Designing a Minibinder for an Acyl Carrier Protein

How can a small protein hold on to a surface that mixes oily and charged groups? The site on this acyl carrier protein, from Planctomycetota, is mostly helical, with exposed hydrophobic side chains among acidic and basic ones. Covering the oily groups is favorable, but taking water from a charge is costly unless it gains a partner. All structures and binding outcomes here are computed, not measured.

Target sequence: MPSRDEIFEKVKSALVDALGVDEEDVAPAATMVGDLGAESIDFLDIVFRLEKAFGIKISRGELFPEDVLSSTEFVTNGKVNAAGIAALKARMPFADLAKFEANPGVQNFANTLTVEDMVRYVQSKLAT

Starting binder: SDADFDDKKELAKLAKKHKLNAPILKKYSKQILAHLKKYRKKVKKKEAEADSEEDKEDAEEFKRRFEEEVDYFVEILLKSHIRDQIKEVLNSN

Folding the sequences together gives this model.
Amino acid sequence: MPSRDEIFEKVKSALVDALGVDEEDVAPAATMVGDLGAESIDFLDIVFRLEKAFGIKISRGELFPEDVLSSTEFVTNGKVNAAGIAALKARMPFADLAKFEANPGVQNFANTLTVEDMVRYVQSKLAT
Amino acid sequence: SDADFDDKKELAKLAKKHKLNAPILKKYSKQILAHLKKYRKKVKKKEAEADSEEDKEDAEEFKRRFEEEVDYFVEILLKSHIRDQIKEVLNSN
């Protein structure tokens, strides 16, 4: 089992390669979308690189839950409702959703996933 | 340019595959073309980085995944368009 720091360095390398950002910008607290500028298509590139780097398989919706965020069942008046929050927590146990819960506008999800969340995701996949 | 021609050719193939009519193409073609441009850049970068046979296999797998993503992106646009049309019908009195 690689250490957290070993995982972080490989995640950083994947993000630098996929997004073209500087290594110094890839801090644990940096948000994937808001700070690093990741778009939907970049997540497929990131996923591919993480799969190869760690020998894991990543499902489409685990890192960007587009189906929840676009659902009228889970989104009311531009805000993710209680059922949607429950769905996000079930889908993404690795993610710290506390800040998003406090202000759950759909557009605010852009600033929810951090580099550290990505590290926690990889840790969870390797532990199983 | 040759890049613009290739993107328009691919857009035409997607329009045929997904049966995109003129109103849909007018509304979404810019988004689809932007997506195709980014897809092509990422595939070309991955192919250019490939040195070994394993790297070439990875590049082909990567290409297949982005092709699937482009199809999925078009399907999402179609679902959103149909949803908007249904809302307009339901709001009619």
């Amino acid at each position: 089992m690689p250490s957290r720091d070993e995982i972080f360095e490989k995640v950083k390398s994947a993000l630098v390669d996929a997004l073209g950002v500087d290594e110094e910008d890839v801090a644990p607290a940096a948000t994937m979308v808001g700070d690093l500028g990741a778009e939907s298509i970049d997540f497929l590139d990131i996923v591919f690189r993480l799969e190869k780097a760690f020998g894991i398989k990543i499902s489409r919706g685990e890192l960007f839950p587009e189906d929840v965020l676009s659902s009228t069942e889970f989104v009311t008046n531009g805000k993710v409702n209680a059922a949607g929050i429950a769905a996000l927590k079930a889908r993404m146990p690795f993610a710290d959703l506390a800040k998003f819960e406090a202000n759950p506008g759909v557009q605010n999800f852009a600033n929810t996933l951090t580099v550290e969340d990505m590290v926690r995701y990889v840790q969870s996949k390797l532990a199983t | 340019s040759d890049a613009d021609f290739d993107d328009k050719k691919e857009l035409a193939k997607l329009a045929k595959k997904h049966k995109l009519n003129a109103p849909i193409l007018k509304k979404y073609s810019k988004q689809i073309l932007a997506h195709l441009k980014k897809y092509r850049k990422k595939v070309k970068k991955k192919e250019a980085e490939a040195d070994s046979e394993e790297d070439k296999e990875d590049a082909e797998e990567f290409k297949r995944r982005f092709e699937e993503e482009v199809d999925y992106f078009v399907e999402i646009l179609l679902k959103s368009h149909i949803r908007d049309q249904i809302k307009e019908v339901l709001n009619s009195n």

The binder's second and third helices face target I41, L44 and F48 and the charges around them. Each round mutates the baseline, the best binder so far.

Round 1. Would K46V, in the binder's second helix, tighten or loosen the predicted grip on the target? Result: Tighten it. The lysine lies against target F48 but also near the positive charge of target R49. Valine keeps the F48 contact and presumably helps by removing that repulsion. Nearby, binder D55 replaces binder E61 in a salt bridge to target K52. K46V joins the baseline.

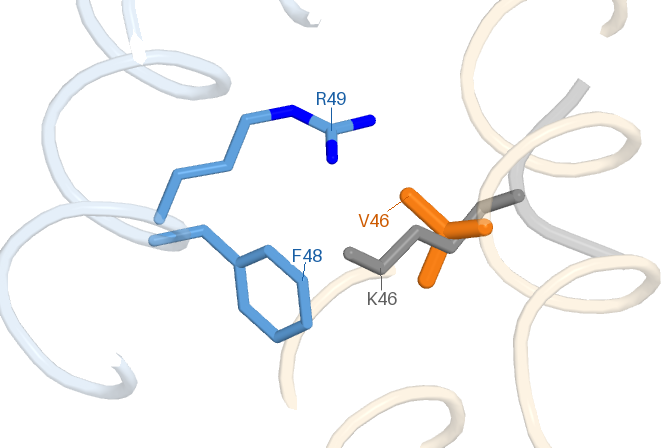
K46V beside target F48 and R49, with the old side chain gray, the new one orange and target residues blue. Here and below, any dashes link polar atoms that lie close in one sampled model; the text follows the consensus of the predictions, so the two can differ.

Round 2. Is the D55H variant, altered in the third helix, predicted to bind more tightly or more loosely than the baseline? Result: More loosely. Aspartate forms a salt bridge with target K52, whereas histidine finds no lasting partner. Losing the charge pair is the likely cost, and D55 stays.

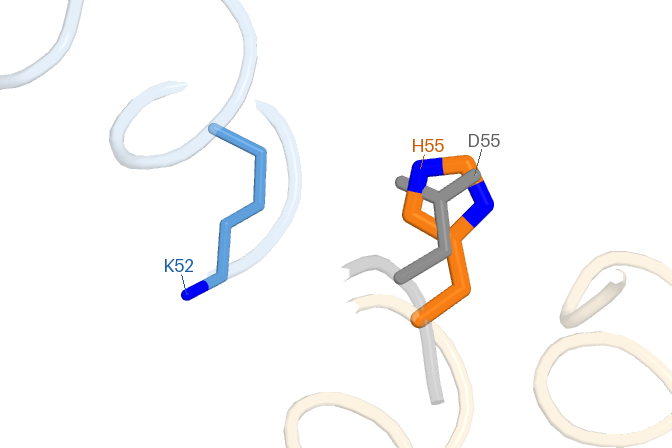
D55H with target K52.

Round 3. Should the E69F variant, also in the third helix, bind less or more avidly in the model? Result: More avidly. Glutamate rests on target L44 and pairs with target R60. Phenylalanine gives up the salt bridge but spreads across target S40, I41 and L44. Covering this largely hydrophobic patch appears to be worth more than the charge pair. E69F is carried forward.

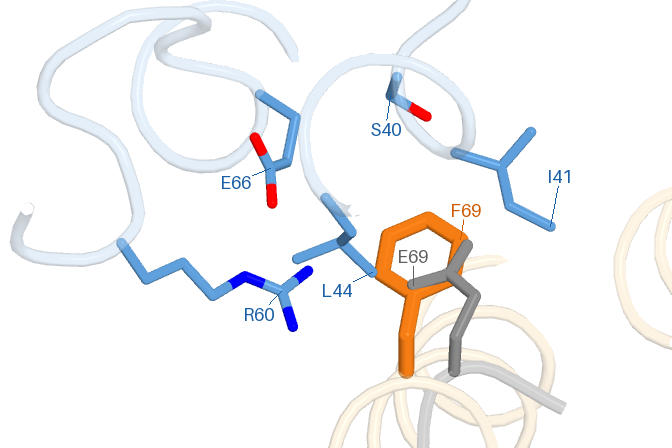
E69F with target S40, I41, L44, R60 and E66.

Round 4. What does F62I, in the third helix, do to the modelled grip? Result: It loosens it greatly. Phenylalanine lies against target D45 and F48, while the shorter, branched isoleucine reaches only F48. Binder V46 also loses F48, and binder D55 loses target K52, suggesting that the ring supports its neighbors' contacts. F62 stays.

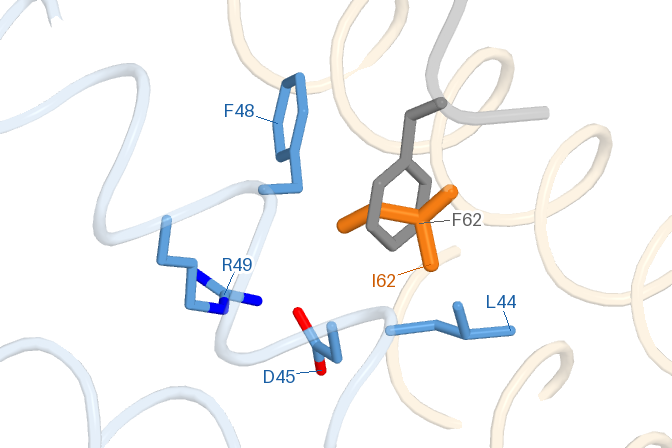
F62I with target L44, D45, F48 and R49.

Round 5. Does K38F, in the second helix, make predicted binding tighter or looser? Result: Much looser. Lysine touches target I41 while forming salt bridges with target E39 and D42. Phenylalanine keeps only the I41 contact, probably leaving those acids without a partner. The baseline keeps K38.

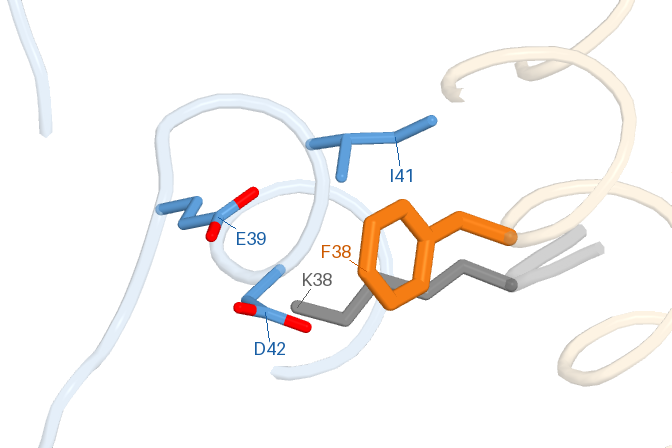
K38F with target E39, I41 and D42.

Round 6. Is a binder carrying Y39F, D58L, F69P and R83K expected to bind less or more avidly? Result: Far less avidly. Binder F39 settles onto target I41, which tyrosine only grazes. Binder L58 touches target F48, E51 and K52 but forfeits aspartate's salt bridge to K52, and binder K83 loses arginine's contact with target T72. Proline at 69 still meets target S40, I41 and L44, yet it lacks a backbone amide hydrogen and may distort the third helix. No single mutation can be blamed, and none is kept.

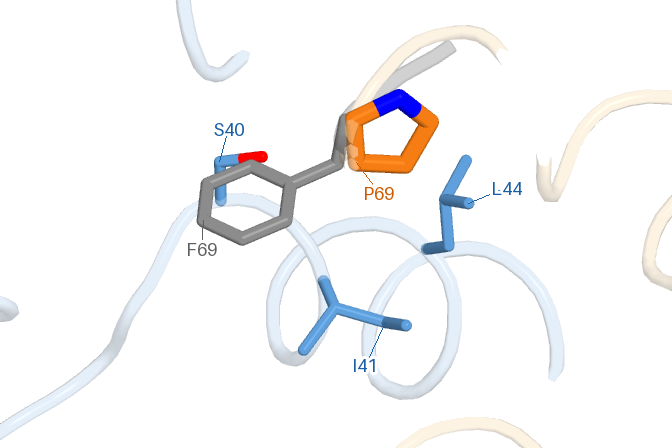
F69P with target S40, I41 and L44, the old binder laid onto the new pose.

Round 7. Would I82L tighten or loosen the computed grip? Result: Neither, likely. At this third-helix position, neither side chain makes sustained contact with the target, so rearranging its branching has little to act on. I82 remains.

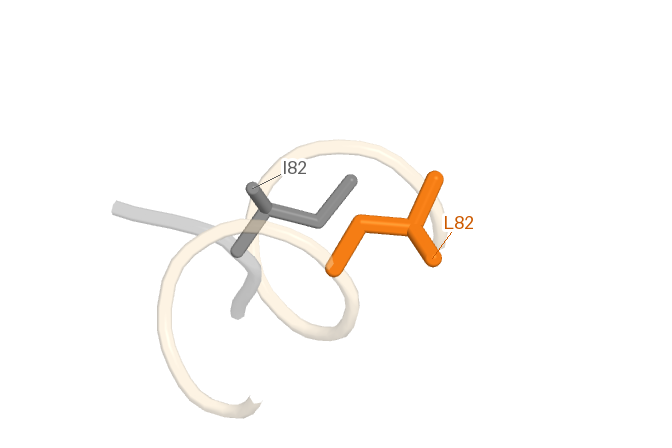
I82L, with no target residue close enough to draw.

Round 8. Is the H35L variant predicted to bind more tightly or more loosely? Result: Neither; it binds about as well. Histidine and leucine both rest on target I41 from the second helix. Binder K42 picks up an I41 contact too, with no evident benefit. The baseline is unchanged.

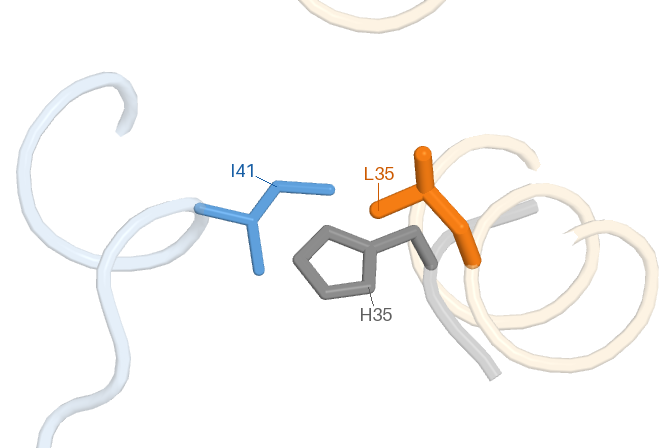
H35L with target I41.

Round 9. Should L78K make modelled binding less or more avid? Result: About equally avid. The mutation puts a charge in place of an oily group in the third helix, but neither residue engages the target steadily, which probably explains the indifference. L78 remains.

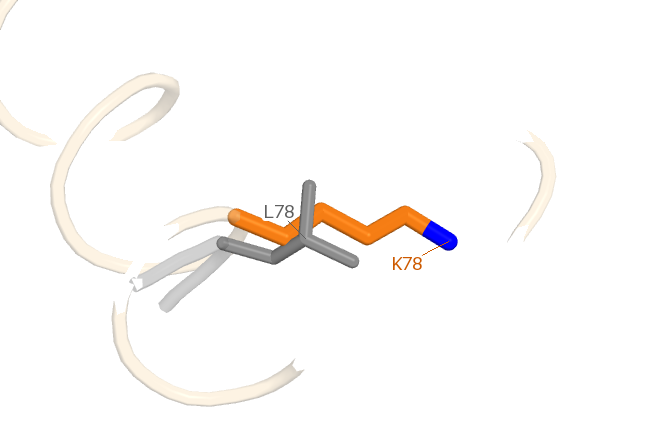
L78K, with no target residue close enough to draw.

Round 10. Would Y39K, V46Y, E49D and R65Y together tighten or loosen the predicted grip? Result: Loosen it greatly. Binder Y46 adds hydrogen bonds to target D45 and R49, and binder Y65 lies on target L44 and F48. However, the mutations at 49 and 65 remove salt bridges to target R49 and E51, respectively, and position 39 loses its faint touch on target I41. Binder K45 also loses its hydrogen bond to the backbone of target D17. The polar losses may outweigh the gains, though the four effects cannot be separated. The set is dropped.

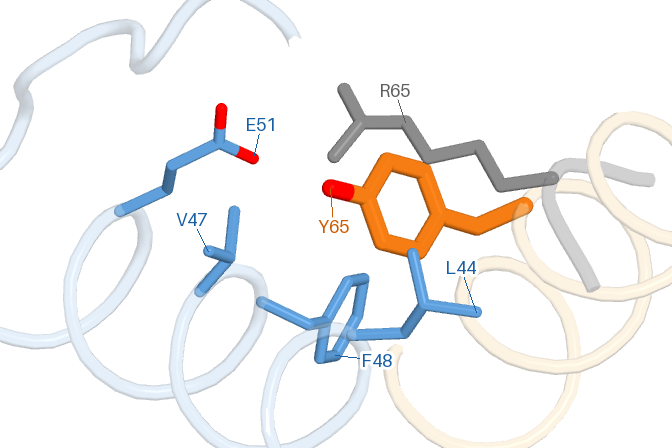
R65Y with target L44, V47, F48 and E51.

Round 11. Is a variant with E49R, R65K, F66R and Y72H expected to bind more tightly or more loosely? Result: Far more loosely, and its predicted placement is too uncertain to assign contacts. In the baseline, binder E49 and R65 pair with target R49 and E51, binder F66 covers target I41, L44 and D45, and binder Y72 touches target R60. Reversing a paired charge and putting arginine over oily residues are plausible but unproven causes. The baseline stands.

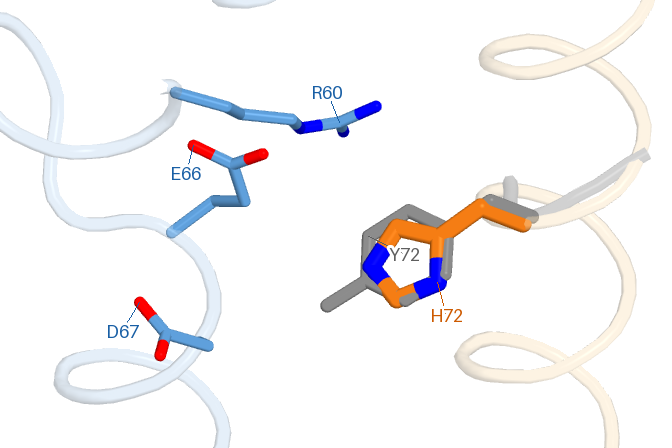
Y72H with target R60, E66 and D67, the variant laid onto the earlier design's pose.

Round 12. Does the F73K variant bind less or more avidly in the prediction? Result: Equally avidly, or nearly so. This third-helix phenylalanine has no stable target contact, and lysine merely brushes target S40 and E66, apparently too lightly to matter. The baseline is unchanged.

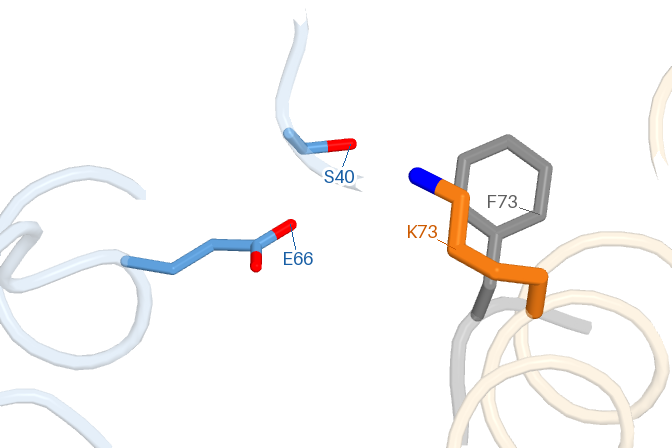
F73K with target S40 and E66.

Round 13. Would K42F, in the second helix, tighten or loosen the modelled grip? Result: Loosen it. Lysine forms salt bridges with target D42 and D45 and a hydrogen bond to the backbone of target A18. Phenylalanine rests against target D45 and F48 but can supply none of those bonds. Binder K45 steps in to pair with D45, apparently without making up the loss. K42 stays.

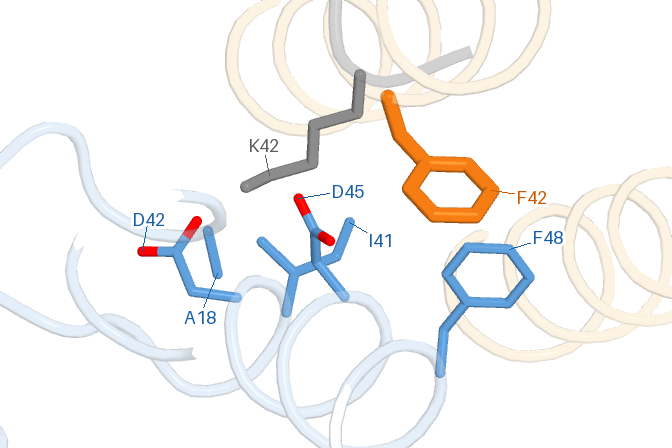
K42F with target A18, I41, D42, D45 and F48.

Round 14. Do D55K, F62M, F66L and Y72L, all in the third helix, make predicted binding tighter or looser? Result: Looser. Position 55 loses its salt bridge to target K52. Binder M62 reaches target L44 as well as D45 and F48, but binder L66 retains only target I41, and binder L72 hardly reaches target R60. The lost charge pair and reduced aromatic cover may both contribute. None of the four is kept.

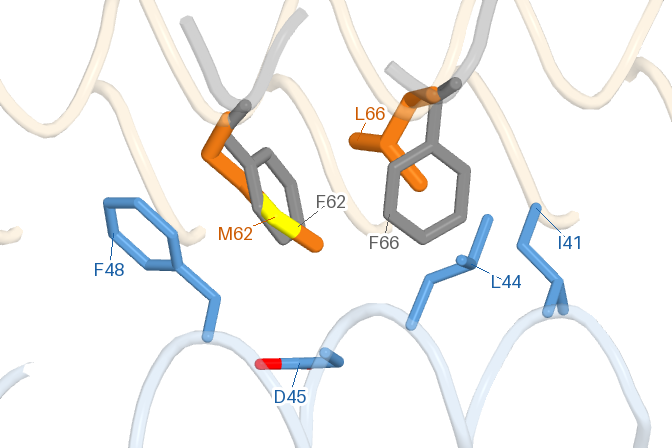
F62M and F66L with target I41, L44, D45 and F48.

Round 15. Is F62M alone expected to make binding less or more avid? Result: Far less avid. Methionine touches target D45 and F48 just as phenylalanine does, so its own contacts do not explain the drop. As with isoleucine, though, binder V46 loses target F48 and binder D55 loses target K52. The flat, rigid ring may organize this region in a way that neither replacement can. The milder loss in round 14 suggests that the cost depends on context. F62 stays.

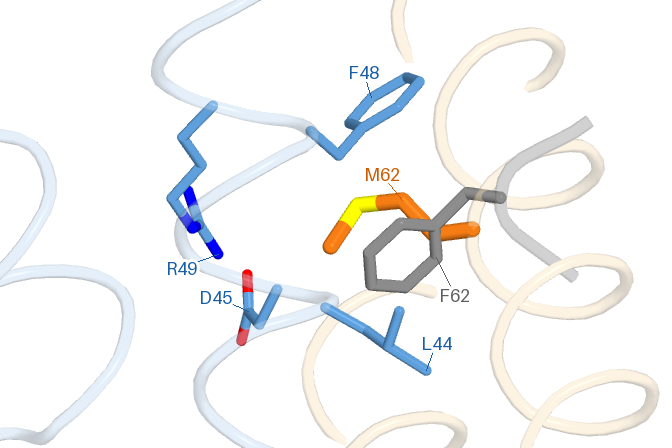
F62M with target L44, D45, F48 and R49.

Round 16. Would A3E, H35L, F66M and F73K together tighten or loosen the computed grip? Result: Tighten it. Binder position 3, in the first helix, stays out of contact, and binder L35 touches target I41 as histidine does. Binder M66 keeps target I41 and L44 while releasing the acidic D45, and binder K73 now forms a salt bridge with target E66. H35L and F73K each make little difference alone, so F66M, A3E or the combination could be responsible. All four join the baseline.

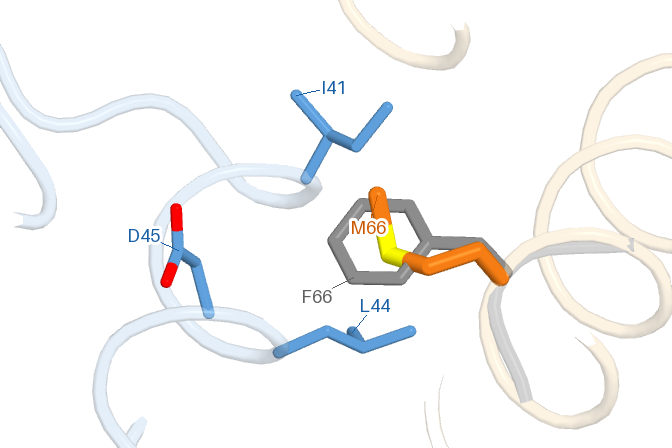
F66M with target I41, L44 and D45.

Round 17. Does the reversal K73F leave the binder predicted to bind more tightly or more loosely? Result: Neither; it binds about as well. Phenylalanine loses the salt bridge to target E66 and gains no firm contact. That bridge therefore seems to contribute little, and is unlikely to explain round 16. The baseline keeps K73.

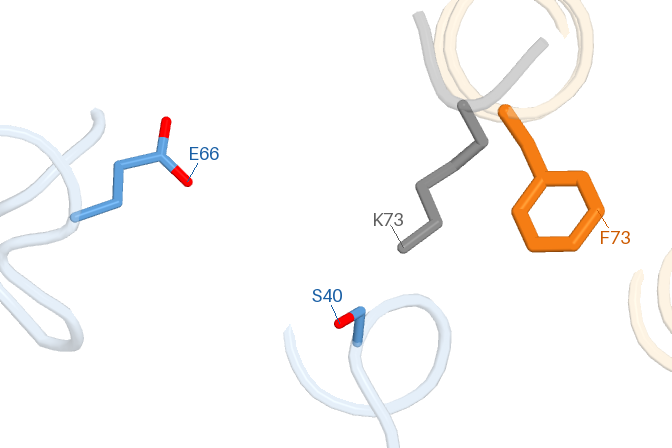
K73F with target S40 and E66.

Round 18. Should the K42N variant bind less or more avidly in the model? Result: Less avidly. The short, neutral asparagine only skims target I41, D42 and D45, losing lysine's salt bridges and its hydrogen bond to the backbone of target A18. Binder K45 takes over bonds to A18 and D45, seemingly an incomplete substitute. Together with K42F, this suggests that the position needs positive charge and reach. K42 stays.

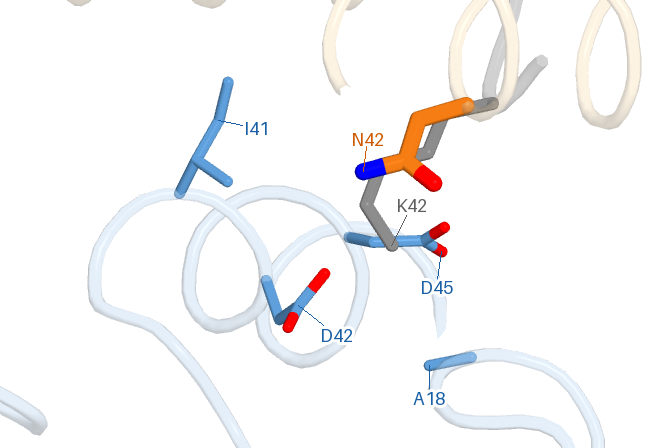
K42N with target A18, I41, D42 and D45.

The best design overall comes from round 16 and carries A3E, H35L, K46V, F66M, E69F and F73K. It is predicted to bind far better than the starting binder, with a confidently modelled interface.

Final binder: SDEDFDDKKELAKLAKKHKLNAPILKKYSKQILALLKKYRKKVKKVEAEADSEEDKEDAEEFKRRMEEFVDYKVEILLKSHIRDQIKEVLNSN

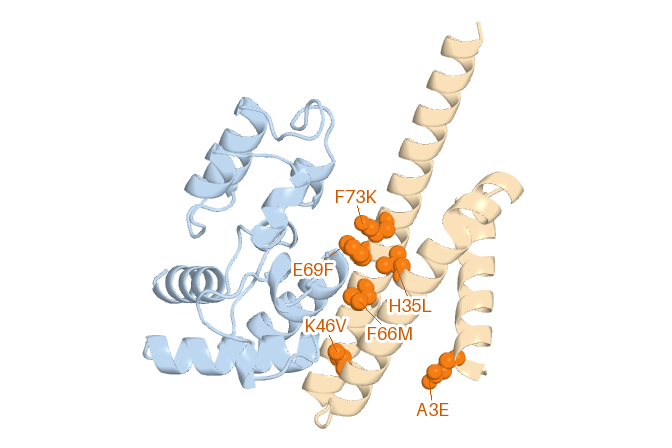
The final complex, with the target pale blue, the binder pale orange and side chains that differ from the start as orange spheres.

For this target, the predictions favor hydrophobic cover over I41, L44 and F48, bordered by matched charges. On the binder, that means phenylalanine at 62 against target F48, phenylalanine at 69 over target I41 and L44, and a small, neutral side chain such as valine at 46. Methionine at 66 suits the same patch, although its own contribution is unresolved. Binder lysines at 38 and 42 are favored for target E39, D42 and D45, as is aspartate at 55 for target K52. Binder E49, D58 and R65 supply further salt bridges but are never tested singly. Binder positions 35, 73, 78 and 82 tolerate the substitutions tried.

The predictions argue against placing a positive charge beside target R49, replacing the ring at binder position 62 with an aliphatic side chain, and removing the charges at binder positions 38, 42 or 55. Proline in the third helix and arginine over the oily patch are also suspect, though each appears only alongside other mutations.